Designing a minibinder against OsmC

A phenylalanine at the edge of a leucine-rich helical surface marks this site on the target, the bacterial osmotically inducible protein OsmC. The binder is a helical miniprotein of 63 residues. Every structure here is predicted, and every verdict on binding is computed from those models rather than measured.

Target sequence: MKLFEGNSLKGKVGVYPLTAENLLRIGLALCTYLKLQKGMGEPLLAAKDLNFVTLSISLGFMAGGGNVLREGADVKLKWEPHGEEGRLLIEGMEEYEIKMVESIMFSRYNMPRAEGEEVGKIWIQDSSL

Starting binder sequence: MDIIKAIEEAKDLEEVVKVLVEYGKAEGQSDEFVKTFGKVLLEFFPDADPSSLKEFIREFFRA

This is the structural model for those sequences.
Amino acid sequence: MKLFEGNSLKGKVGVYPLTAENLLRIGLALCTYLKLQKGMGEPLLAAKDLNFVTLSISLGFMAGGGNVLREGADVKLKWEPHGEEGRLLIEGMEEYEIKMVESIMFSRYNMPRAEGEEVGKIWIQDSSL
Amino acid sequence: MDIIKAIEEAKDLEEVVKVLVEYGKAEGQSDEFVKTFGKVLLEFFPDADPSSLKEFIREFFRA
């Protein structure tokens, strides 16, 4: 199965491929890839843009035990609106890595989910707390 | 909708998910989208501590 063209995914929110299920699954698969294939003990994702696309992916990422930042992670979500559609980019990943994320999404292997306190967290980057 | 206030009042994971569904409706998402979103989200977090998710939502919507 293929969703991405390079590192981007285009569409209208709520219409395939930008359905709620796919967005949540993308986040979980991204976390799974970083944790299991890249060996990151605590996967990090930056999600600066505030919208339902990046929120959905971020929640899926947390479900896998990954942590979300506003900025400062090597892997970053970006949403570029274009009329009633838009483009989701996953920056900081090569096309090969995006293909591995897709493979995880559509494989018969389970994507691990964190439980209880192992669920991912959001990290505040500055001292303006 | 005041999502921060709503999320503070949520007592368990199911209520947290309902807050997000209501937010999605207020943002103009279809009923089918928010229903699917809610269902899948509950499946993703079967035993999650609601306080972690509440903190994430609080920080994600802080502007």

That phenylalanine is target Phe52. In the starting model, binder helix 3 lies across it and target Ala20, Leu24 and Leu59, while helix 4 runs past target Leu55, Met62 and Ile122. Each variant mutates the baseline, the best binder so far.

1. Problem: What happens when binder helix 4 takes two mutations, Leu53 to Tyr and Glu59 to Asp? Solution: The modelled interface deteriorates sharply. In the baseline, Leu53 only grazes target Leu59 and Met62, while Glu59 rests against target Ile122 and Ile124. The variant cannot be placed reliably, so we cannot tell whether the bulkier ring, the shorter acid or both are responsible.

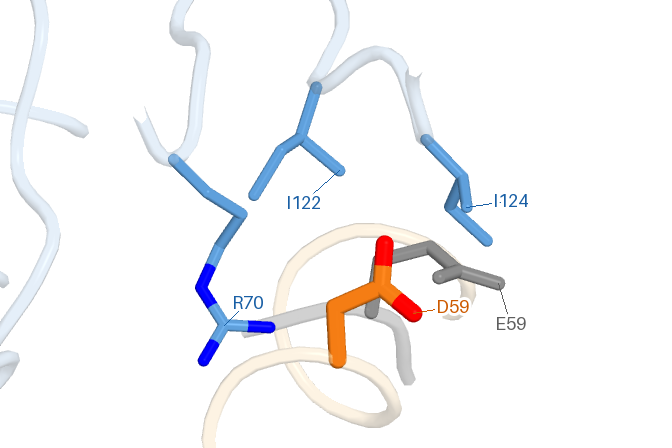
Binder Glu59 to Asp near target Arg70, Ile122 and Ile124, with the old side chain gray, the new one orange and target residues blue. Throughout, dashed lines are the polar contacts of just the one model drawn; only those that persist from model to model count as bonds in the text.

2. Problem: How does Phe45 to Tyr fare, in the binder loop after helix 3? Solution: The calculation favors it. The ring keeps its contacts with target Met62, Ala63 and Val119 and now reaches Leu59. Tyrosine also hydrogen-bonds to the backbone of target Leu59 and Ala63, so its hydroxyl probably adds a polar anchor without sacrificing packing. Tyr45 joins the baseline.

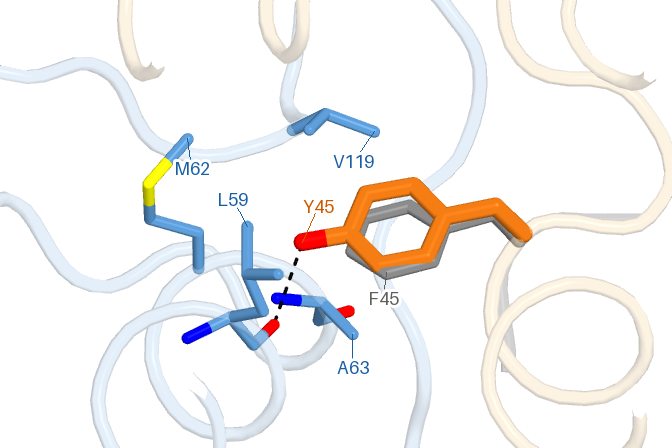
Binder Phe45 to Tyr beside target Leu59, Met62, Ala63 and Val119.

3. Problem: What follows from Phe37 to Ile in binder helix 3? Solution: This variant is strongly disfavored. The phenylalanine spans target Phe52, Leu55, Ser56 and Leu59, whereas isoleucine yields no trustworthy arrangement of the complex. A shorter, branched side chain probably cannot cover the same surface, even though it is hydrophobic.

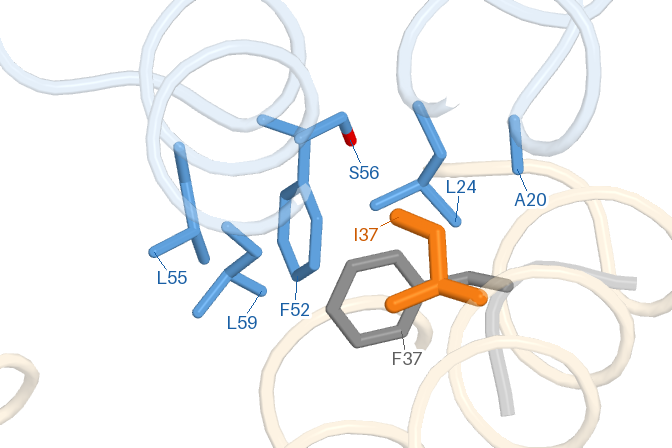
Binder Phe37 to Ile among target Leu24, Phe52, Leu55, Ser56 and Leu59.

4. Problem: What if binder helix 3 carries Thr36 to Asn and Phe44 to Glu? Solution: The modelled interface deteriorates greatly. Thr36 sits against target Ala20, which asparagine merely brushes. Phe44 covers target Leu24, Arg25, Leu28, Gly60 and Ala63; glutamate gives up that patch and approaches the like-charged target Glu21, though it makes a backbone hydrogen bond with target Arg113. Binder Tyr45 also loses its hydrogen bonds to the target. Either mutation may contribute.

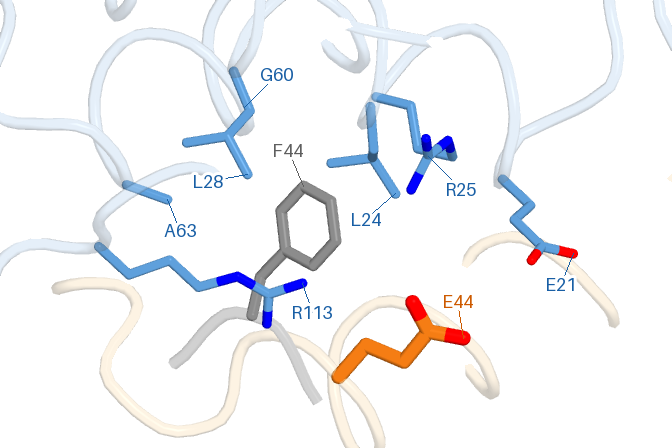
Binder Phe44 to Glu with target Glu21, Leu24, Leu28, Ala63 and Arg113.

5. Problem: How does the binder respond to Tyr23 to Lys in helix 2 with Phe44 to Gln in helix 3? Solution: The pair is heavily disfavored by the calculation. It removes the ring touching target Phe52 and the ring covering the patch around target Leu24, and no dependable docking emerges. Lost hydrophobic packing is a plausible cause, but the two effects cannot be separated.

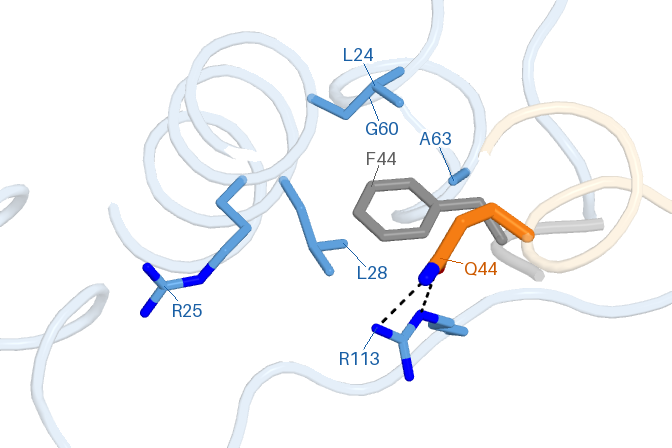
Binder Phe44 to Gln with target Leu24, Arg25, Leu28, Gly60 and Ala63.

6. Problem: What does Gln29 to Leu do, in the binder loop before helix 3? Solution: The modelled interface improves. Glutamine already touches target Phe52, and leucine keeps that contact while adding target Val13. A nonpolar side chain appears to suit these nonpolar neighbors better than an amide does. Leu29 is carried forward alongside Tyr45.

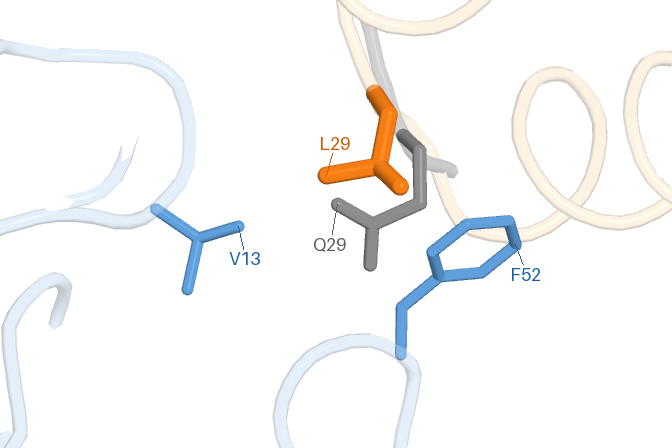
Binder Gln29 to Leu beside target Val13 and Phe52.

7. Problem: What comes of Lys39 to Glu and Phe44 to Glu, both in binder helix 3? Solution: The calculation strongly disfavors them. Position 39 has no lasting contact with the target in either form. Glu44 makes a salt bridge with target Arg113, but the ring's packing disappears, and binder Phe37, Tyr45 and Phe56 lose touch with target Leu24, Val119 and Leu59, respectively. The charge pair seems poor compensation.

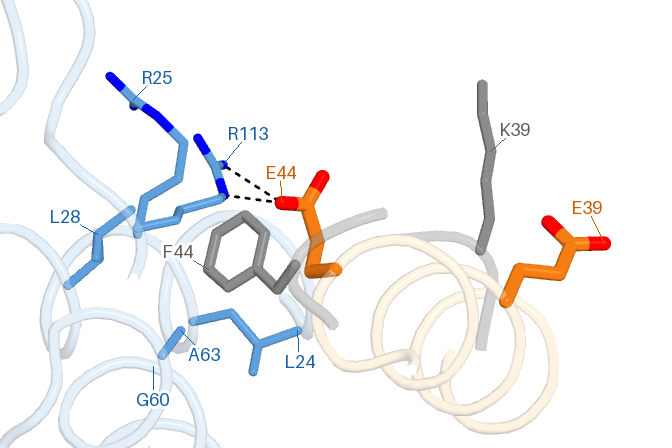
Binder Phe44 to Glu and Lys39 to Glu, with target Leu24, Leu28, Ala63 and Arg113.

8. Problem: How do Ile7 to Leu in binder helix 1 and Ser52 to Thr in helix 4 perform together? Solution: The modelled interface deteriorates. Neither residue at position 7 steadily touches the target. Ser52 skims target Met62, Val119 and Gly120, and threonine settles against Val119, but binder Phe37 and Phe61 both lose target Leu55. Either mutation might shift how the helices sit.

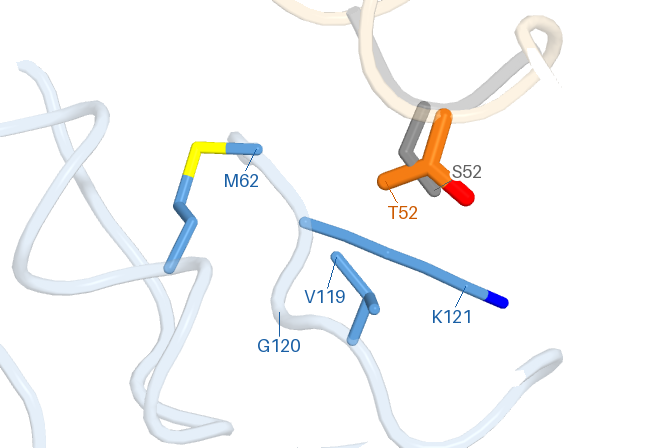
Binder Ser52 to Thr near target Met62, Val119 and Gly120.

9. Problem: What does Phe44 to Glu in binder helix 3 do by itself? Solution: It is strongly disfavored. The salt bridge with target Arg113 again replaces the ring's packing, while binder Phe37, Phe56 and Glu59 lose target Leu24, Leu59 and Ile122, respectively. This mutation alone is enough for a large setback, probably because a carboxylate is a poor cover for a mostly nonpolar patch.

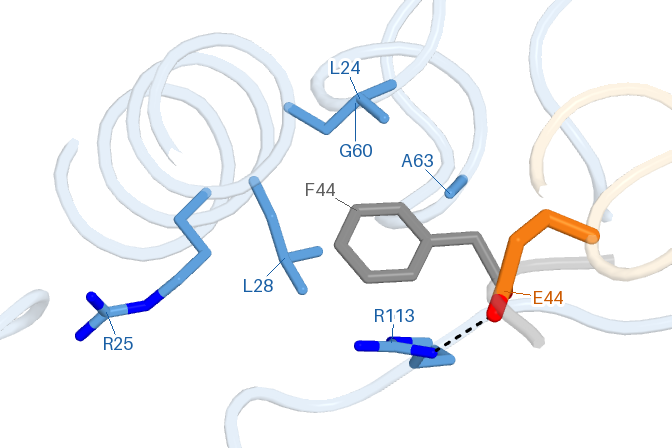
Binder Phe44 to Glu with target Leu24, Arg25, Leu28, Ala63 and Arg113.

10. Problem: What is the effect of Ser52 to Gln in binder helix 4? Solution: The calculation disfavors it. Like threonine, glutamine turns a glancing contact with target Val119 into a steady one, and binder Phe37 again parts from target Leu55. A larger residue here may gain local contact at the expense of the central fit.

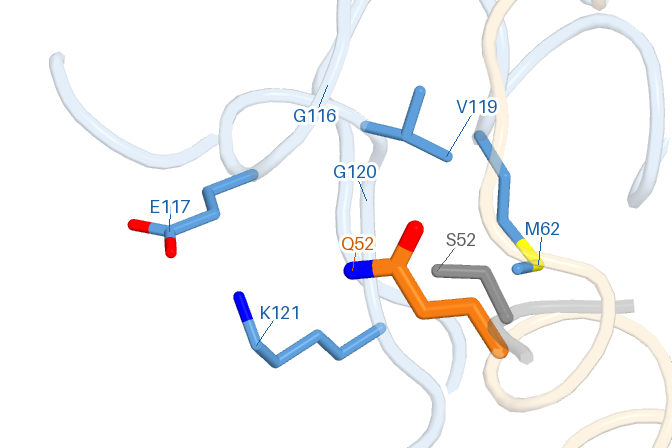
Binder Ser52 to Gln near target Met62, Val119, Gly120 and Lys121.

11. Problem: Where does Leu41 to Val, in binder helix 3, take the design? Solution: The modelled interface deteriorates. Leucine reaches target Leu59, whereas the shorter valine meets target Leu24 instead. Farther away, binder Phe61 leaves target Leu55, and binder Arg62 loses its backbone hydrogen bond with target Arg70. Leucine's reach seems to help seat the binder.

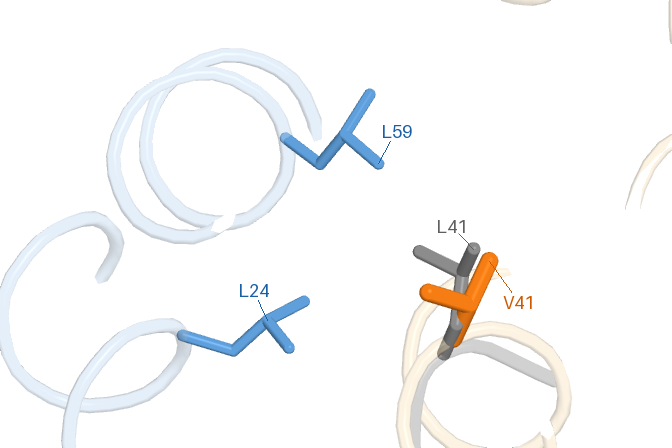
Binder Leu41 to Val with target Leu24 and Leu59.

12. Problem: What about Leu29 to Tyr, in the binder loop before helix 3? Solution: It is disfavored by a wide margin. Both side chains touch target Val13 and Phe52, so the local contacts do not explain the result. Elsewhere, binder Phe56 gains target Val68, but Phe37 loses target Leu24 and Leu55, and binder Phe61 also loses Leu55. The larger ring may nudge the binder out of position.

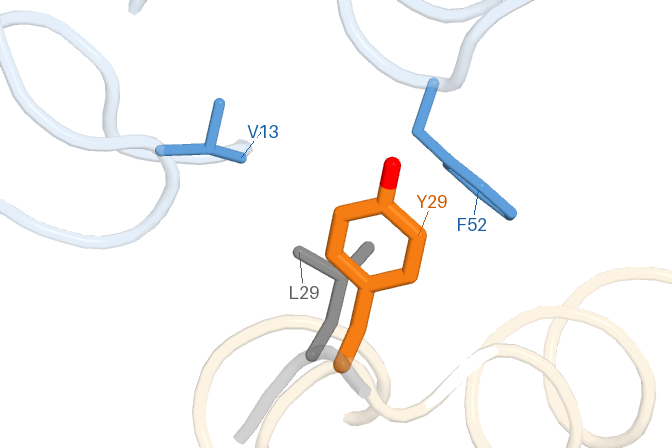
Binder Leu29 to Tyr beside target Val13 and Phe52.

13. Problem: How does Val34 to Leu in binder helix 3 compare with the baseline? Solution: The modelled interface is about as good as before. Valine has no consistent target contact, while leucine reaches target Phe52. An added contact need not bring an advantage, and the baseline keeps Val34.

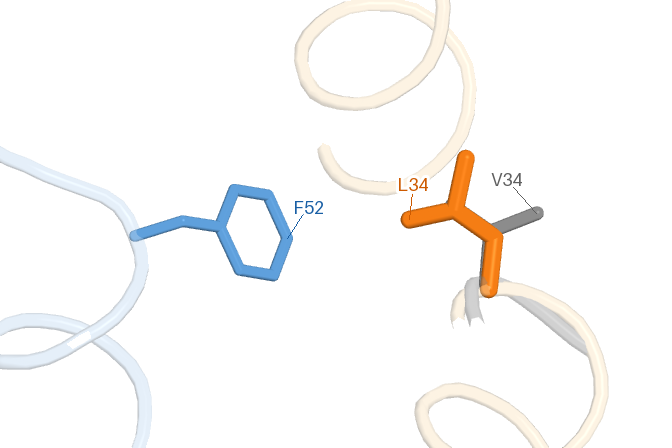
Binder Val34 to Leu near target Phe52.

14. Problem: What results from Tyr23 to Arg in binder helix 2 with Phe44 to Leu in helix 3? Solution: The modelled interface improves. Arginine keeps tyrosine's contact with target Phe52, and leucine covers a smaller part of the old patch, target Leu24 and Ala63, while staying nonpolar. Target Phe52 gains binder Glu27 and loses binder Phe33. Binder Thr36 reaches target Glu21, and binder Arg62 trades its backbone hydrogen bond with target Arg70 for packing. Neither mutation can take sole credit, and both enter the baseline.

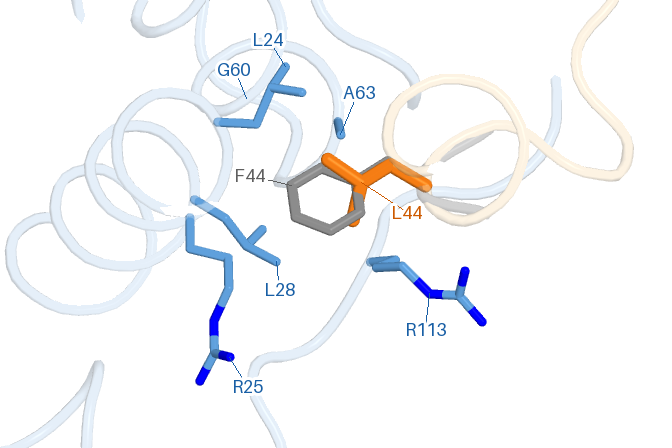
Binder Phe44 to Leu with target Leu24, Arg25, Leu28, Gly60 and Ala63.

15. Problem: What happens with Glu59 to Gln in binder helix 4 and Arg62 to Glu in the tail beyond it? Solution: The calculation disfavors the pair. Glutamine stays against target Ile122 and Ile124 and hydrogen-bonds to the latter's backbone, but lacks Glu59's salt bridge and backbone hydrogen bond with target Arg70. Arg62 lies against Arg70 despite their like charges, whereas Glu62 finds no steady partner. Binder Phe60 also loses its backbone bond with Arg70, and Phe37 loses target Leu24 and Leu55. These losses apparently outweigh any relief from repulsion.

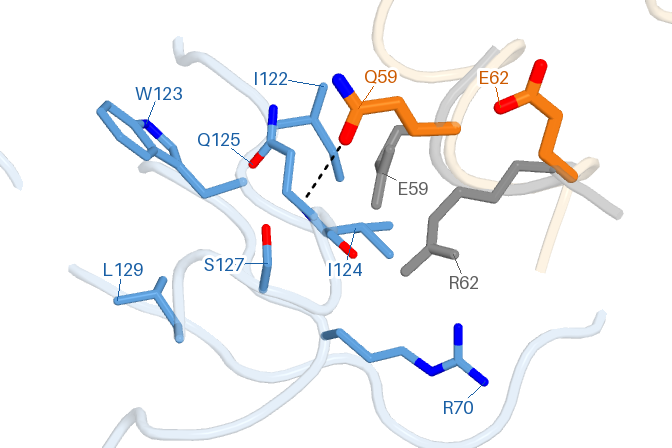
Binder Glu59 to Gln and Arg62 to Glu near target Arg70, Ile122 and Ile124.

16. Problem: How does the binder fare with Leu20 to Tyr in helix 2 and Phe61 to Ser in helix 4? Solution: The modelled interface deteriorates severely. In the baseline, Leu20 lightly touches target Phe52, Leu55 and Leu59, and Phe61 leans on target Leu55. The variant has no reliable placement. Crowding by tyrosine and lost packing with serine are both possible causes.

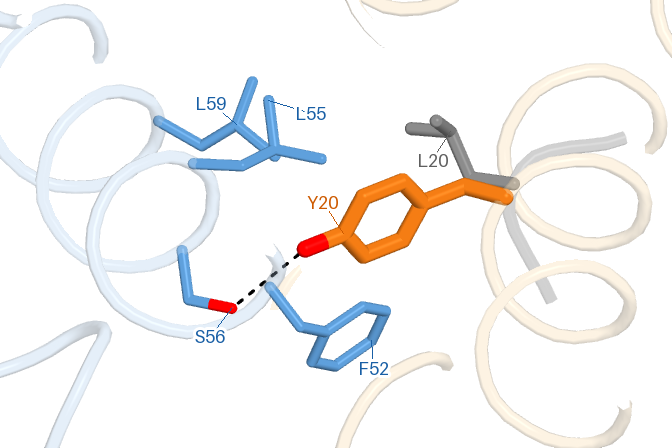
Binder Leu20 to Tyr with target Phe52, Leu55, Ser56 and Leu59.

17. Problem: What if Ile4 to Glu in binder helix 1 accompanies Leu41 to Val in helix 3? Solution: The combination is strongly disfavored. Position 4 makes no steady target contact either way, and valine again swaps target Leu59 for Leu24. Despite some new packing elsewhere, binder Phe37 loses target Leu24, and target Arg70 loses its salt bridge with binder Glu59 and its backbone bond with Phe60. Glu4 might disturb the binder's own fold, but the baseline has changed since variant 11, so its share is uncertain.

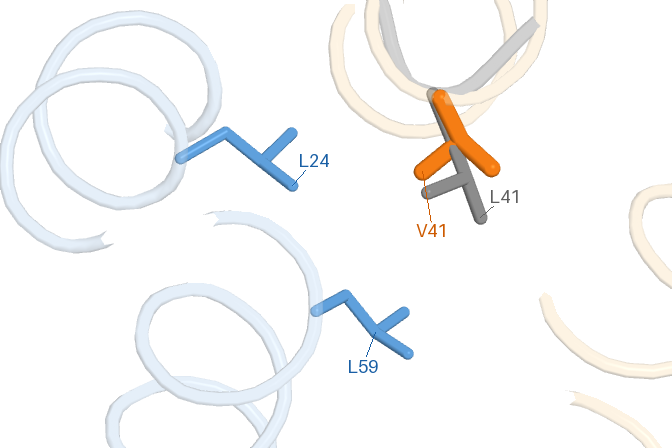
Binder Leu41 to Val beside target Leu24 and Leu59.

The best design overall is variant 14, which carries Tyr23 to Arg, Gln29 to Leu, Phe44 to Leu and Phe45 to Tyr. The calculation favors it greatly over the starting binder, and its interface is predicted with confidence.

Final binder sequence: MDIIKAIEEAKDLEEVVKVLVERGKAEGLSDEFVKTFGKVLLELYPDADPSSLKEFIREFFRA

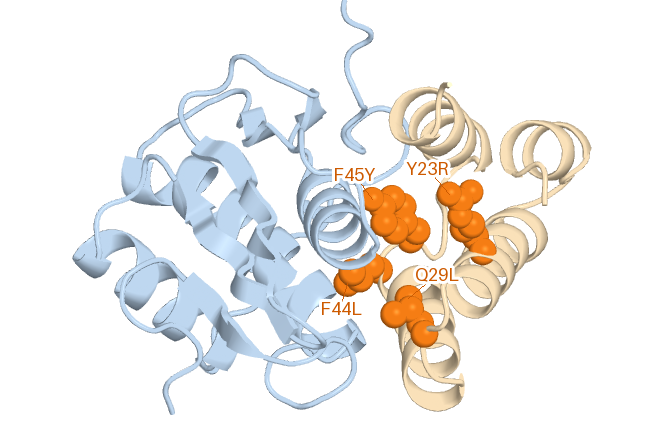
The whole final complex, with the target pale blue, the binder pale orange and the side chains that differ from the start as orange spheres.

What, then, does OsmC want from a binder? The predictions favor a closely fitted hydrophobic center over target Leu24, Phe52, Leu55 and Leu59, with phenylalanine at binder position 37 and leucine at 41. Binder Phe33, Phe56, Phe60 and Phe61 extend this surface, although none is tested alone. Position 44 suits a nonpolar side chain, and leucine there is favored together with Arg23.

Around that center, the models favor leucine at binder position 29 against target Val13 and Phe52, and tyrosine at 45, where it can both pack and hydrogen-bond to the target backbone. They also favor keeping the small serine at 52 and, on the evidence of paired mutations, glutamate at 59 facing target Arg70. They argue against glutamate at 44 even when it forms a salt bridge, smaller branched residues at 37 or 41, and extra bulk at 29 or 52, where local contact survives but central packing is lost.